Side-chain replacements in a minibinder against a TerB family protein

A phenylalanine projects from a helix in the middle of the site studied here, on a TerB family tellurite resistance protein from an Acidobacteriota bacterium. The binder was an 81-residue helical miniprotein. All structures and outcomes were computed, so they are forecasts of binding and not measurements.

Target sequence, possibly one domain of the protein: MDIPLAERGNYYRGLLVLIRKDRVISARERDLMIRLGQGLDFDPRFCEGVIDEVLKNPHIKSKPMKFSDPGIARLFVRDALMIAGIDGEIHPDEWTWIRAVARKNGLTDREIGDGAGSPPPVEPFPG

Starting binder: SEEEEEEEMEETIKEFRELAKELEKKGTKEAKKLVEMIREYIELMKKGNVDYEDAYENIYIFIKGFYKMEAEEEEEEEEEQ

Co-folded model of the target and the binder:
Amino acid sequence: MDIPLAERGNYYRGLLVLIRKDRVISARERDLMIRLGQGLDFDPRFCEGVIDEVLKNPHIKSKPMKFSDPGIARLFVRDALMIAGIDGEIHPDEWTWIRAVARKNGLTDREIGDGAGSPPPVEPFPG
Amino acid sequence: SEEEEEEEMEETIKEFRELAKELEKKGTKEAKKLVEMIREYIELMKKGNVDYEDAYENIYIFIKGFYKMEAEEEEEEEEEQ
Repeated sequence: MDIPLAERGNYYRGLLVLIRKDRVISARERDLMIRLGQGLDFDPRFCEGVIDEVLKNPHIKSKPMKFSDPGIARLFVRDALMIAGIDGEIHPDEWTWIRAVARKNGLTDREIGDGAGSPPPVEPFPG
Repeated sequence: SEEEEEEEMEETIKEFRELAKELEKKGTKEAKKLVEMIREYIELMKKGNVDYEDAYENIYIFIKGFYKMEAEEEEEEEEEQ
């Protein structure tokens, strides 16, 4: 994956902040995040440290970001929808944030549905 | 104010440069990746593409994760001795 390292960092941080609920994640979510980190060329032990740090500090935030390429943004939204929906339903706050990322990157409602392979959002994007 | 934000940005860049110098001394693959990431954030701040608070928040957890990884490796070495 030829994503700049700052963008890889934003990608990984964004997914972690998204799935962090009550400062815990499941073992399944942790394993998935380590695999995603390896796909971004991050060492697994480094990923463990990053996960632990995000879980320890509830004030860590991730603003919706613009990626350098719409293809990267589509992958991010797909991964975000998959991870956010792993426990069944995607929470409204998660939907709001994922939609904000999609809008910042010029993605359409159709692109989000096609990329995720998951159920359509409860509320469509406004405008 | 804009003057206060420019001062804070310049101070953050100085901190990032010092961090990069320390990490370069490590010489490991992971340290080199962090140095590259830090340098990319410096350029993004200079271009106005990310503000200094966002750059700090974005890099913060990776720096902490790196040092946590190293502390665990040092503990493993001590136990084996």

That phenylalanine, target Phe46, lay between helices 2 and 3 of the binder. Each variant was compared with its parent, the best design up to that point. Replaced residues always belong to the binder, and their contact partners to the target.

1. The variant p.Glu57Gln + p.Glu73Gln + p.Glu76His removed acids from helix 3, where Glu57 had paired with target Arg13 and the others with Arg45. It was predicted to be neutral and was not retained. Gln57 hydrogen-bonded to Arg13 and nearby backbone, and binder Asp54 gained a salt bridge to Arg13, perhaps compensating. Gln73 only grazed Arg45 and His76 lost contact, suggesting that those pairings mattered little.

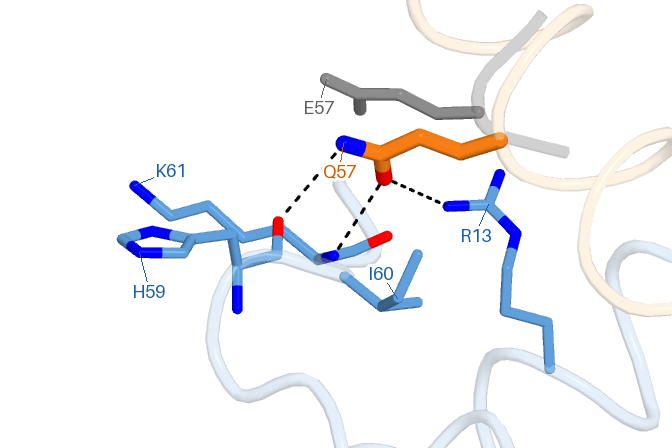
Replacement p.Glu57Gln beside target Arg13, His59, Ile60 and Lys61, with the old side chain gray, the new one orange and target residues blue. Only one of the repeated predictions is pictured each time, with dashes for its possible hydrogen bonds; the discussion ignores those that don't recur across predictions.

2. In p.Glu36Gln + p.Asp51Glu + p.Asn58Thr + p.Phe62Met, Glu36 had rested on target Leu5, and the loop residue Asp51 had grazed Lys63. Asn58 had hydrogen-bonded to Asn10 and Arg13, while Phe62 had contacted Gly9, Tyr12, Phe46 and Val50. The combination was predicted to be beneficial and became the parent. Gln36 stayed on Leu5, Thr58 met Gly9 and Arg13, and Met62 kept Gly9 and Phe46. The longer Glu51 formed salt bridges with Lys63 and Lys104, a plausible but unisolated source of the gain.

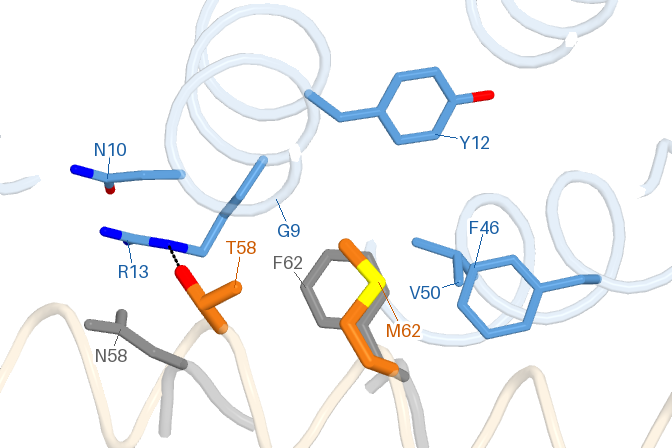
Replacements p.Phe62Met and p.Asn58Thr among target Gly9, Asn10, Tyr12, Arg13, Phe46 and Val50.

3. The variant p.Glu51Lys + p.Gly65Tyr + p.Glu76Ala altered the acid bridging those lysines, a helix 3 glycine skimming target Phe46, Gly49 and Val50, and an acid paired with Arg45. It was predicted to be severely damaging, and no reliable complex emerged. Lys51 may have been repelled by the lysines, and tyrosine probably lacked room where the helices approached closely.

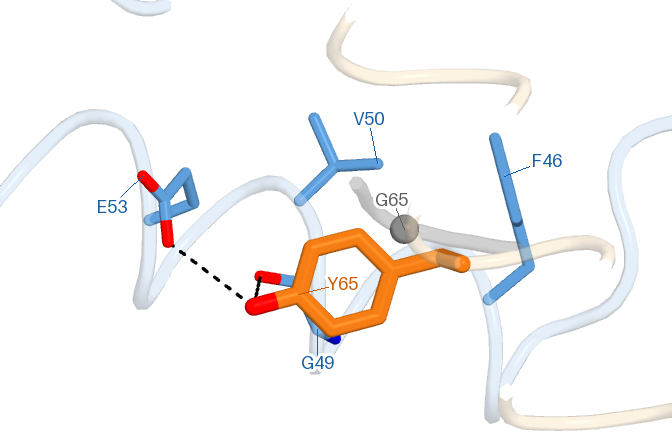
Replacement p.Gly65Tyr near target Phe46, Gly49, Val50 and Glu53.

4. Before p.Glu40Asp + p.Asn49Ser + p.Glu51Gln + p.Glu57Asp, Glu40 in helix 2 had contacted target Pro4, Leu5 and Ala6. Asn49 had touched Ser68, Glu51 the lysines, and Glu57 Arg13. The variant was inferior by the score. Asp40 touched only Ala6 and Asp57 stayed on Arg13, while Ser49 and Gln51 disengaged. Shorter reach and the missing charge at 51 were likely contributors.

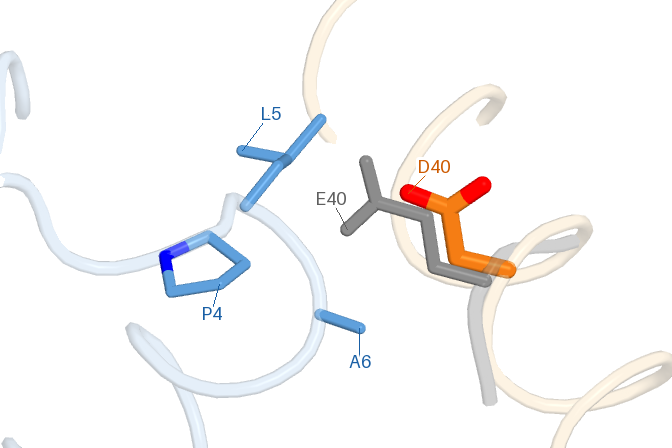
Replacement p.Glu40Asp beside target Pro4, Leu5 and Ala6.

5. In p.Met37Trp + p.Gly65Val + p.Lys68His, Met37 had lain against target Leu5, Ala6 and Phe42, Gly65 had skimmed the Phe46 helix, and Lys68 had paired with Asp52. The set was predicted to be strongly deleterious. Trp37 reached Phe46 and Val65 pressed on Phe46, Gly49 and Val50, but His68 disengaged and binder Lys33 lost its salt bridge to Asp41. The added bulk may have displaced the binder.

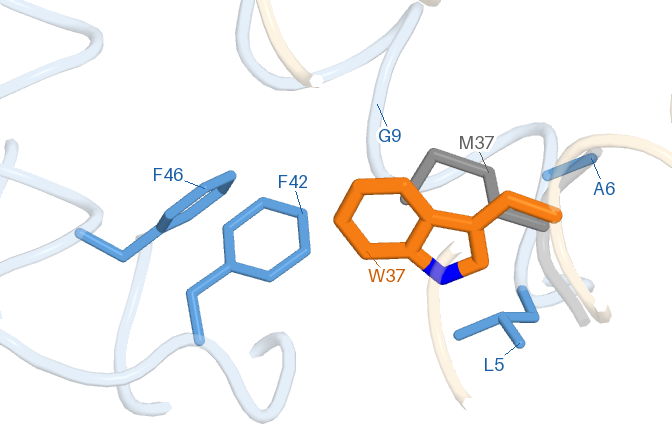
Replacement p.Met37Trp among target Leu5, Ala6, Gly9, Phe42 and Phe46.

6. The variant p.Tyr41Gln + p.Tyr60Ser + p.Glu80Ile replaced a tyrosine on target Ala6, another hydrogen-bonded to Glu53 and Asn57, and an acid with no stable partner. It was predicted to be damaging. Gln41 kept the hydrogen bond to the Ala6 backbone, whereas Ser60 and Ile80 made no lasting contact. Losing the long reach of Tyr60 seemed the likeliest cost.

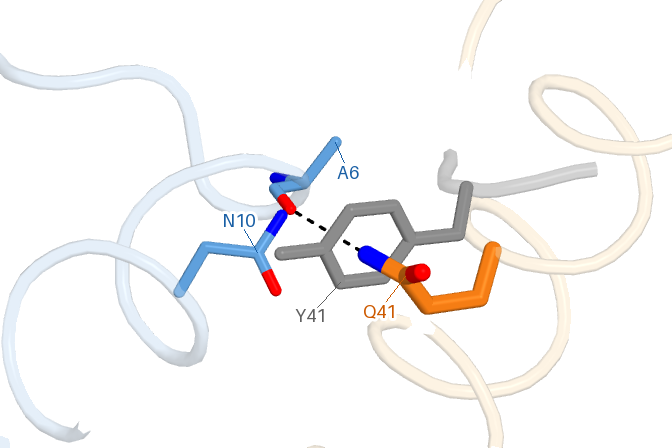
Replacement p.Tyr41Gln near target Ala6 and Asn10.

7. In p.Leu34Phe + p.Glu51Lys + p.Ile61Val + p.Lys68Gln, Leu34 had touched target Phe46, and Ile61 had nestled among Arg13, Val50, Glu53, Val54 and Ile60. Glu51 and Lys68 had held their salt bridges. By the score, the variant was far inferior. Phe34 and Lys51 disengaged, Val61 lost Arg13 and Glu53, and Gln68 retained only Gly49. Packing and charge pairing probably suffered together.

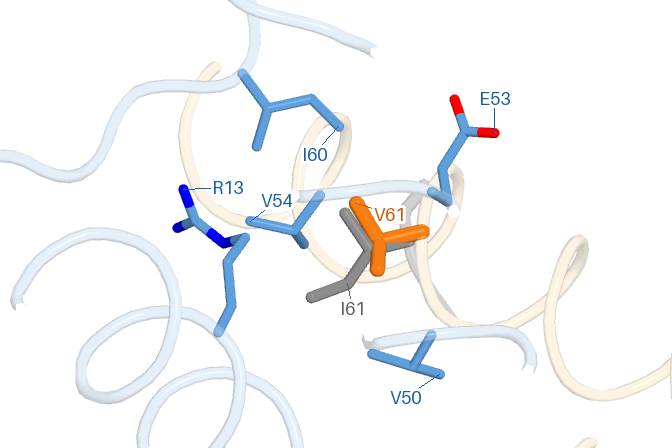
Replacement p.Ile61Val among target Arg13, Val50, Glu53, Val54 and Ile60.

8. Before p.Glu30Met + p.Tyr41Asn + p.Asn49Lys, Glu30 in helix 2 had sat against the like-charged target Asp43, Tyr41 against Ala6, and Asn49 against Ser68. These replacements were predicted to be advantageous and were carried forward. Met30 contacted Phe42 and Phe46, Asn41 kept the backbone hydrogen bond, and Lys49 stayed on Ser68. Exchanging repulsion for hydrophobic packing was the most plausible explanation.

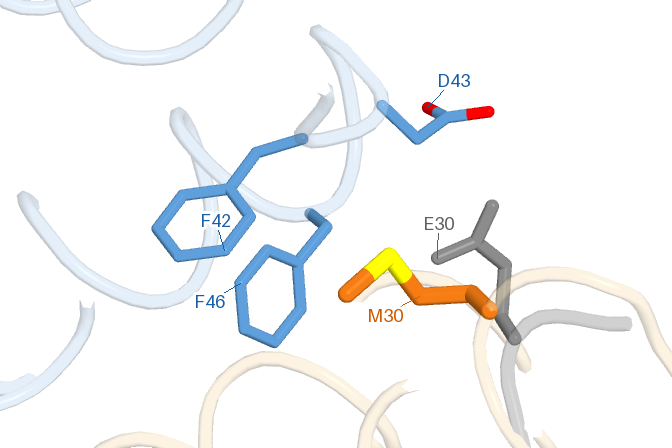
Replacement p.Glu30Met beside target Phe42, Asp43 and Phe46.

9. The variant p.Met30Leu + p.Asp54Asn + p.Ile61Lys changed that methionine, a helix 3 acid paired with target Arg13, and the isoleucine on Val50, Val54 and Ile60. It was predicted to be tolerated, without displacing the parent. Leu30 retained Phe46, Asn54 hydrogen-bonded to Arg13, and Lys61 lay along Glu53 and Val54. The lysine's hydrocarbon stem may have partly substituted for isoleucine.

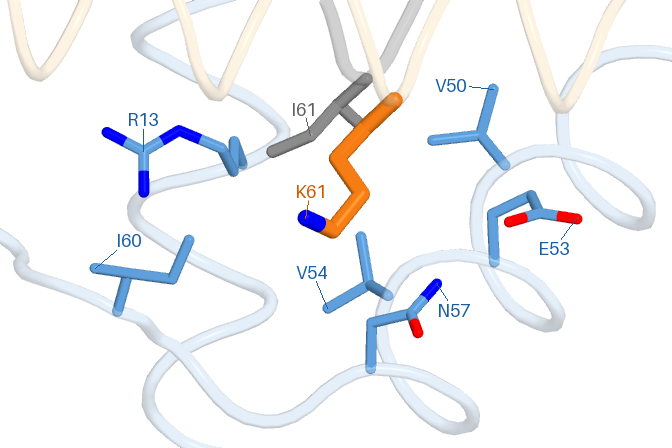
Replacement p.Ile61Lys near target Arg13, Val50, Glu53, Val54, Asn57 and Ile60.

10. In p.Val50Glu + p.Asp54Glu + p.Ile61Arg, the binder's loop valine had touched target Ser68. Asp54 had engaged Arg13, Met65 and the Lys66 backbone, and Ile61 had occupied its largely hydrophobic patch. The variant was predicted to be highly deleterious, with no trustworthy docking. Arginine may have fitted near Arg13 less readily than lysine had, but the acids could equally have been responsible.

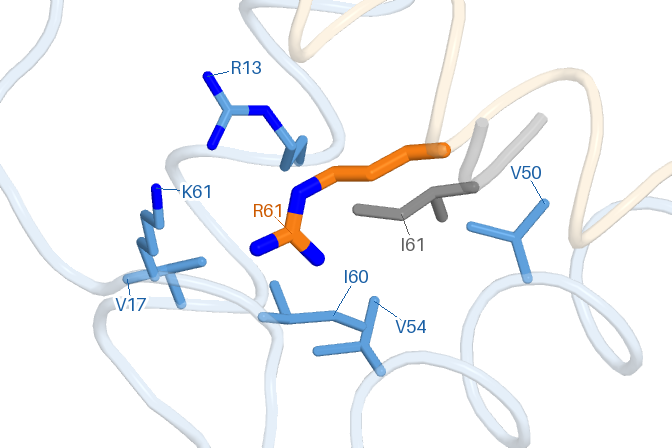
Replacement p.Ile61Arg, laid onto the earlier design's pose, with target Arg13, Val17, Val50, Val54, Ile60 and Lys61.

11. The variant p.Val50Ile + p.Phe66Leu + p.Glu74Ala replaced the same valine on target Ser68, a helix 3 phenylalanine on Phe46, and an acid without a stable partner. It was superior by the score and became the parent. Ile50 and Leu66 kept the same partners, and Ala74 had none. Binder Glu73 no longer lay near the like-charged Asp43, but the contacts did not clearly explain the gain.

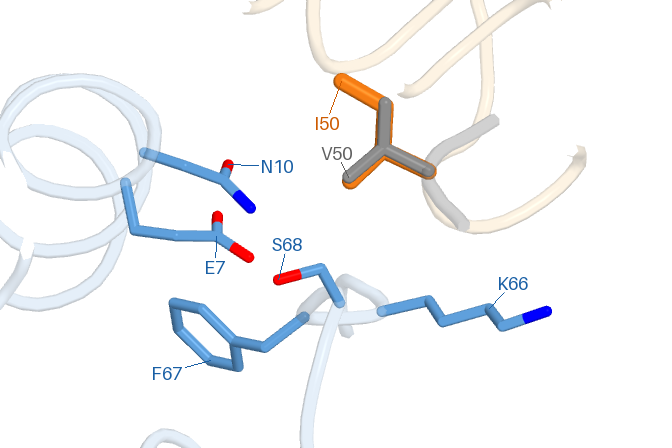
Replacement p.Val50Ile near target Glu7, Asn10, Lys66, Phe67 and Ser68.

12. Before p.Asn41Lys + p.Leu44Ala + p.Glu53Lys, Asn41 had bonded to the target Ala6 backbone, Leu44 had touched Ser68, and binder Glu53 had paired with Lys63. The combination was predicted to be deleterious. Lys41 added a hydrogen bond to Asn10, but Ala44 and Lys53 disengaged, and the binder loop lost contacts with Lys66 and Ser68. Truncation and charge reversal probably loosened this edge.

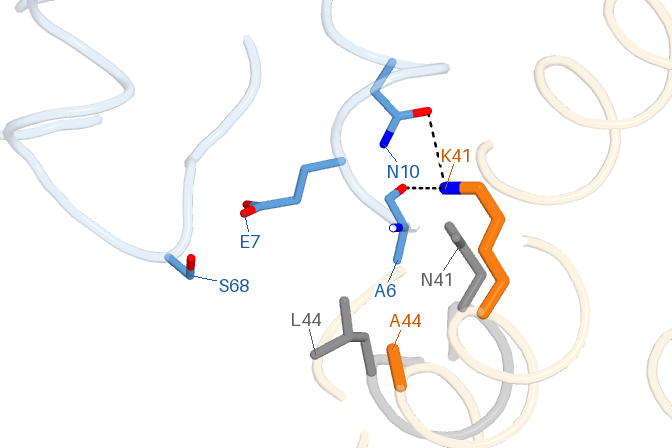
Replacements p.Asn41Lys and p.Leu44Ala near target Ala6, Glu7, Asn10 and Ser68.

13. In p.Thr58Arg + p.Glu73Met + p.Glu76Gln, Thr58 had sat on target Gly9 and Asn10 and hydrogen-bonded to Arg13. Glu73 had grazed Arg45, and Glu76 had paired with it. The score placed the variant below its parent. Met73 and Gln76 both contacted Arg45, but Arg58 kept only Asn10. A long cation was probably ill suited to this close approach beside Arg13.

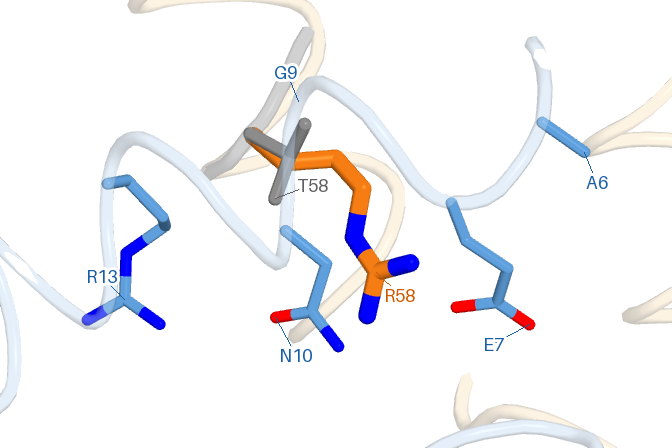
Replacement p.Thr58Arg beside target Ala6, Glu7, Gly9, Asn10 and Arg13.

14. The variant p.Glu57Tyr + p.Met62Val + p.Lys68Tyr + p.Met69Arg altered helix 3. Glu57 and Lys68 had paired with target Arg13 and Asp52, Met62 had touched Gly9, Phe46 and Val50, and Met69 had covered Asp43, Arg45 and Phe46. It was predicted to be severely damaging, yielding no credible binding mode. Changing both methionines on Phe46 while removing salt bridges presumably undermined the interface.

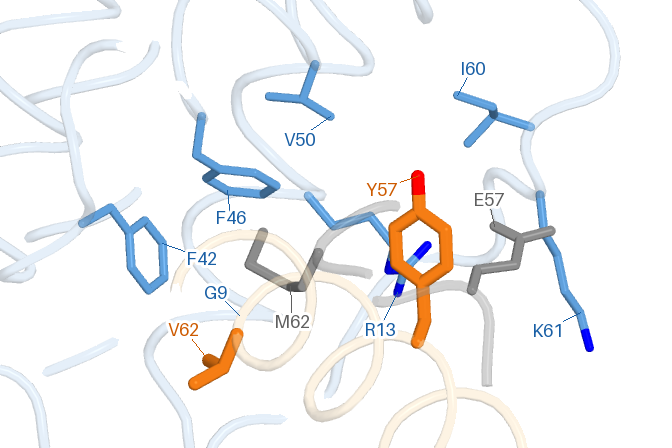
Replacements p.Glu57Tyr and p.Met62Val with target Gly9, Arg13, Phe42, Phe46, Val50, Ile60 and Lys61.

15. In p.Asn41Gln + p.Tyr52Ala + p.Gly65Ala + p.Ala71Ile, Asn41 had bonded to target Ala6 and Gly65 had skimmed the Phe46 helix. The other positions lacked stable partners. The set was predicted to be neutral, and the parent stood. Gln41 kept the bond, and Ala65 contacted Phe46, Gly49 and Val50, although binder Leu66 lost Phe46. A methyl group apparently fitted at 65, where larger groups had accompanied large losses.

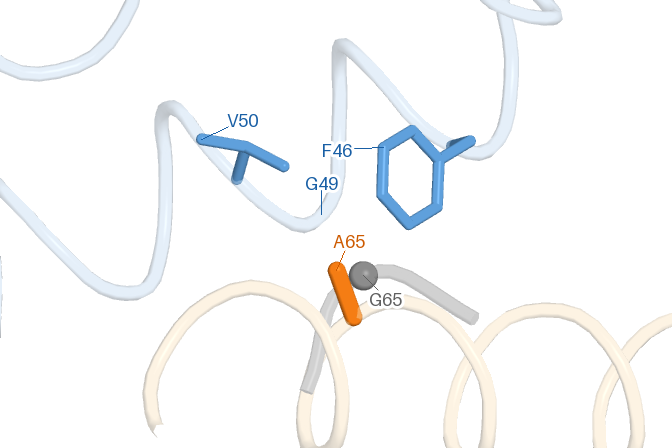
Replacement p.Gly65Ala against target Phe46, Gly49 and Val50.

16. The variant p.Glu40Val + p.Glu57Ser + p.Glu76Ala removed acids that had hydrogen-bonded to the target Ala6 backbone, paired with Arg13 and paired with Arg45, respectively. It was predicted to be tolerated but was not adopted. Val40 still touched Ala6 and Ser57 touched Arg13, while Ala76 disengaged. These polar bonds appeared dispensable, perhaps because water competed for them.

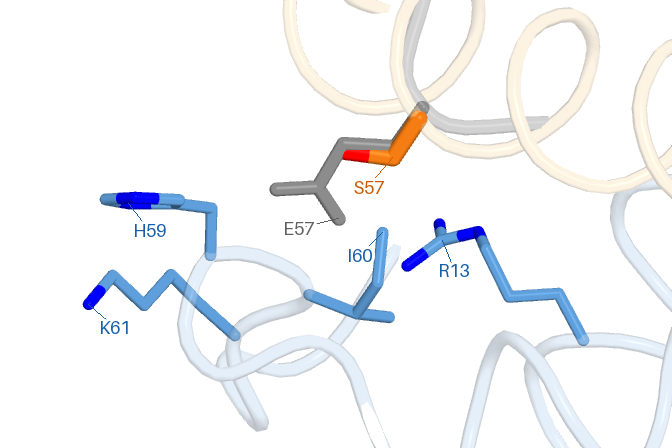
Replacement p.Glu57Ser near target Arg13, His59, Ile60 and Lys61.

17. Before p.Lys29Ile + p.Met37Tyr + p.Leu44Phe, Lys29 had grazed target Asp41, Met37 had contacted Leu5, Gly9 and Phe42, and Leu44 had touched Ser68. The variant proved inferior by the score. Ile29 disengaged, Tyr37 exchanged Phe42 for Ala6, and Phe44 moved to Ala6 and Glu7. Binder Met30 lost Phe42 and Leu34 lost Phe46, suggesting that the rings shifted helix 2.

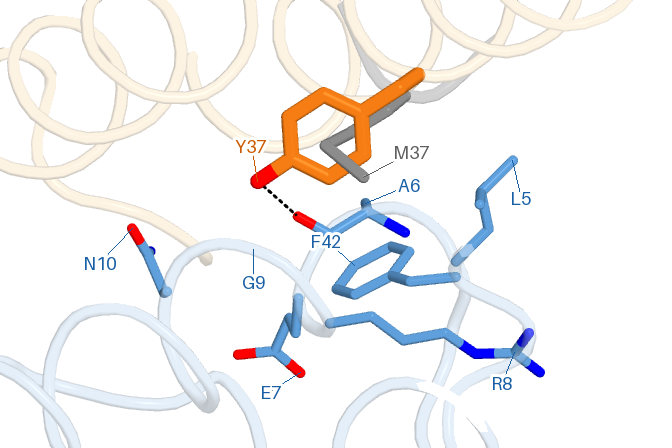
Replacement p.Met37Tyr among target Leu5, Ala6, Gly9, Asn10 and Phe42.

18. In p.Tyr60Lys + p.Met62Glu + p.Lys68Arg, Tyr60 had rested on target Glu53, Met62 on Gly9, Phe46 and Val50, and Lys68 on Gly49 and Asp52. The combination was predicted to be damaging. Lys60 disengaged, Glu62 retained only Phe46, and Arg68 paired with Glu53 but approached the like-charged Lys56. Placing a carboxylate in a hydrophobic site was a likely penalty.

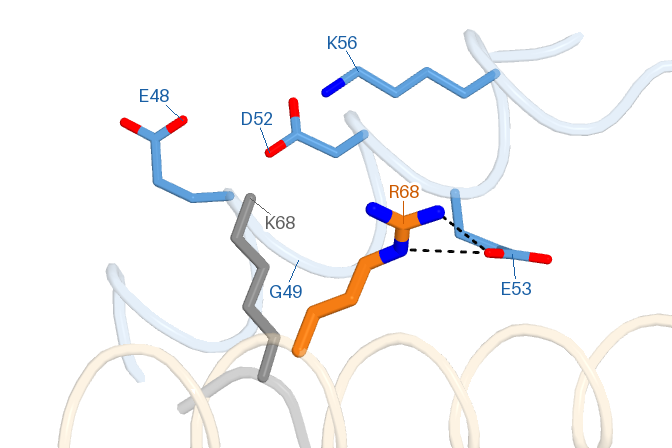
Replacement p.Lys68Arg near target Glu48, Gly49, Asp52, Glu53 and Lys56.

19. The variant p.Met37Arg + p.Met62Gln + p.Glu73Pro + p.Glu76Lys replaced the methionines on target Phe42 and Phe46 and the acids near Arg45. It was predicted to be strongly deleterious, and the binder could not be placed with confidence. Polar groups probably disrupted the hydrophobic center, and proline may have distorted helix 3.

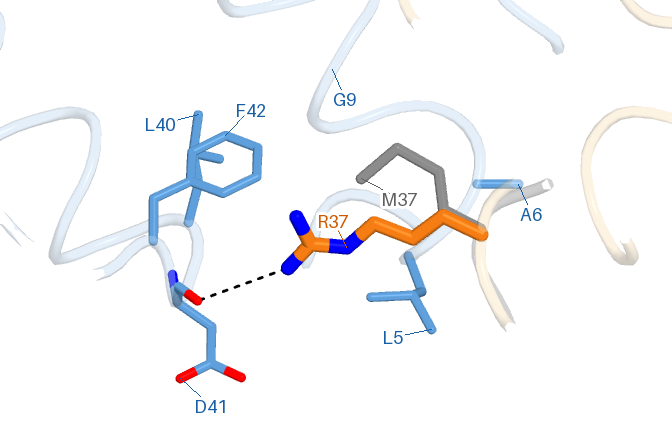
Replacement p.Met37Arg near target Leu5, Ala6, Gly9, Leu40, Asp41 and Phe42.

The best design was variant 11, which also carried the replacements of variants 2 and 8. Its interface was confidently modelled, and it was far superior to the starting binder by the score.

Final binder: SEEEEEEEMEETIKEFRELAKELEKKGTKMAKKLVQMIRENIELMKKGKIEYEDAYETIYIMIKGLYKMEAEEAEEEEEEQ

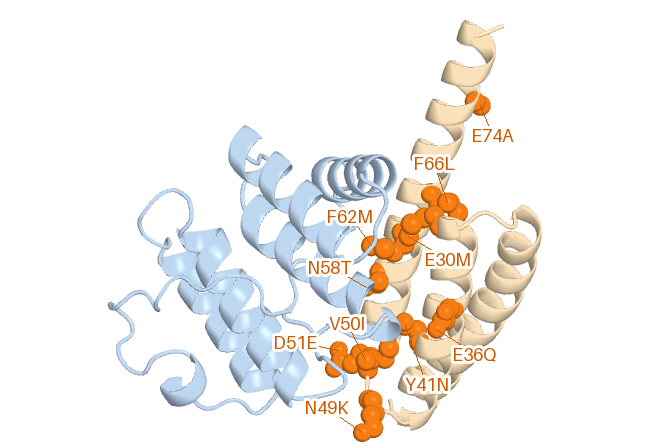
The final complex, with the target pale blue, the binder pale orange and side chains that differ from the start as orange spheres.

Because replacements always came in groups, preferences at single positions remained inferences. The predictions favored flexible, aliphatic side chains around target Phe42 and Phe46: methionine or leucine at binder position 30, leucine at 34 and 66, and methionine at 37, 62 and 69. They favored glycine or alanine at 65, a compact threonine at 58, tyrosine at 60 and isoleucine at 61, although lysine was tolerated there. Leu44 and Ile50 supported the edge at target Ser68.

Around this center, the predictions favored complementary charges: binder Glu51 and Glu53 toward target Lys104 and Lys63, and binder Lys33 and Lys68 toward target Asp41 and Asp52. The acids at binder positions 40, 57, 73 and 76 appeared replaceable. The features to avoid were an acid at 30 beside target Asp43, cations at 51, 53 or 58, rings or arginine at 37, polar groups at 62, and anything larger than alanine at 65.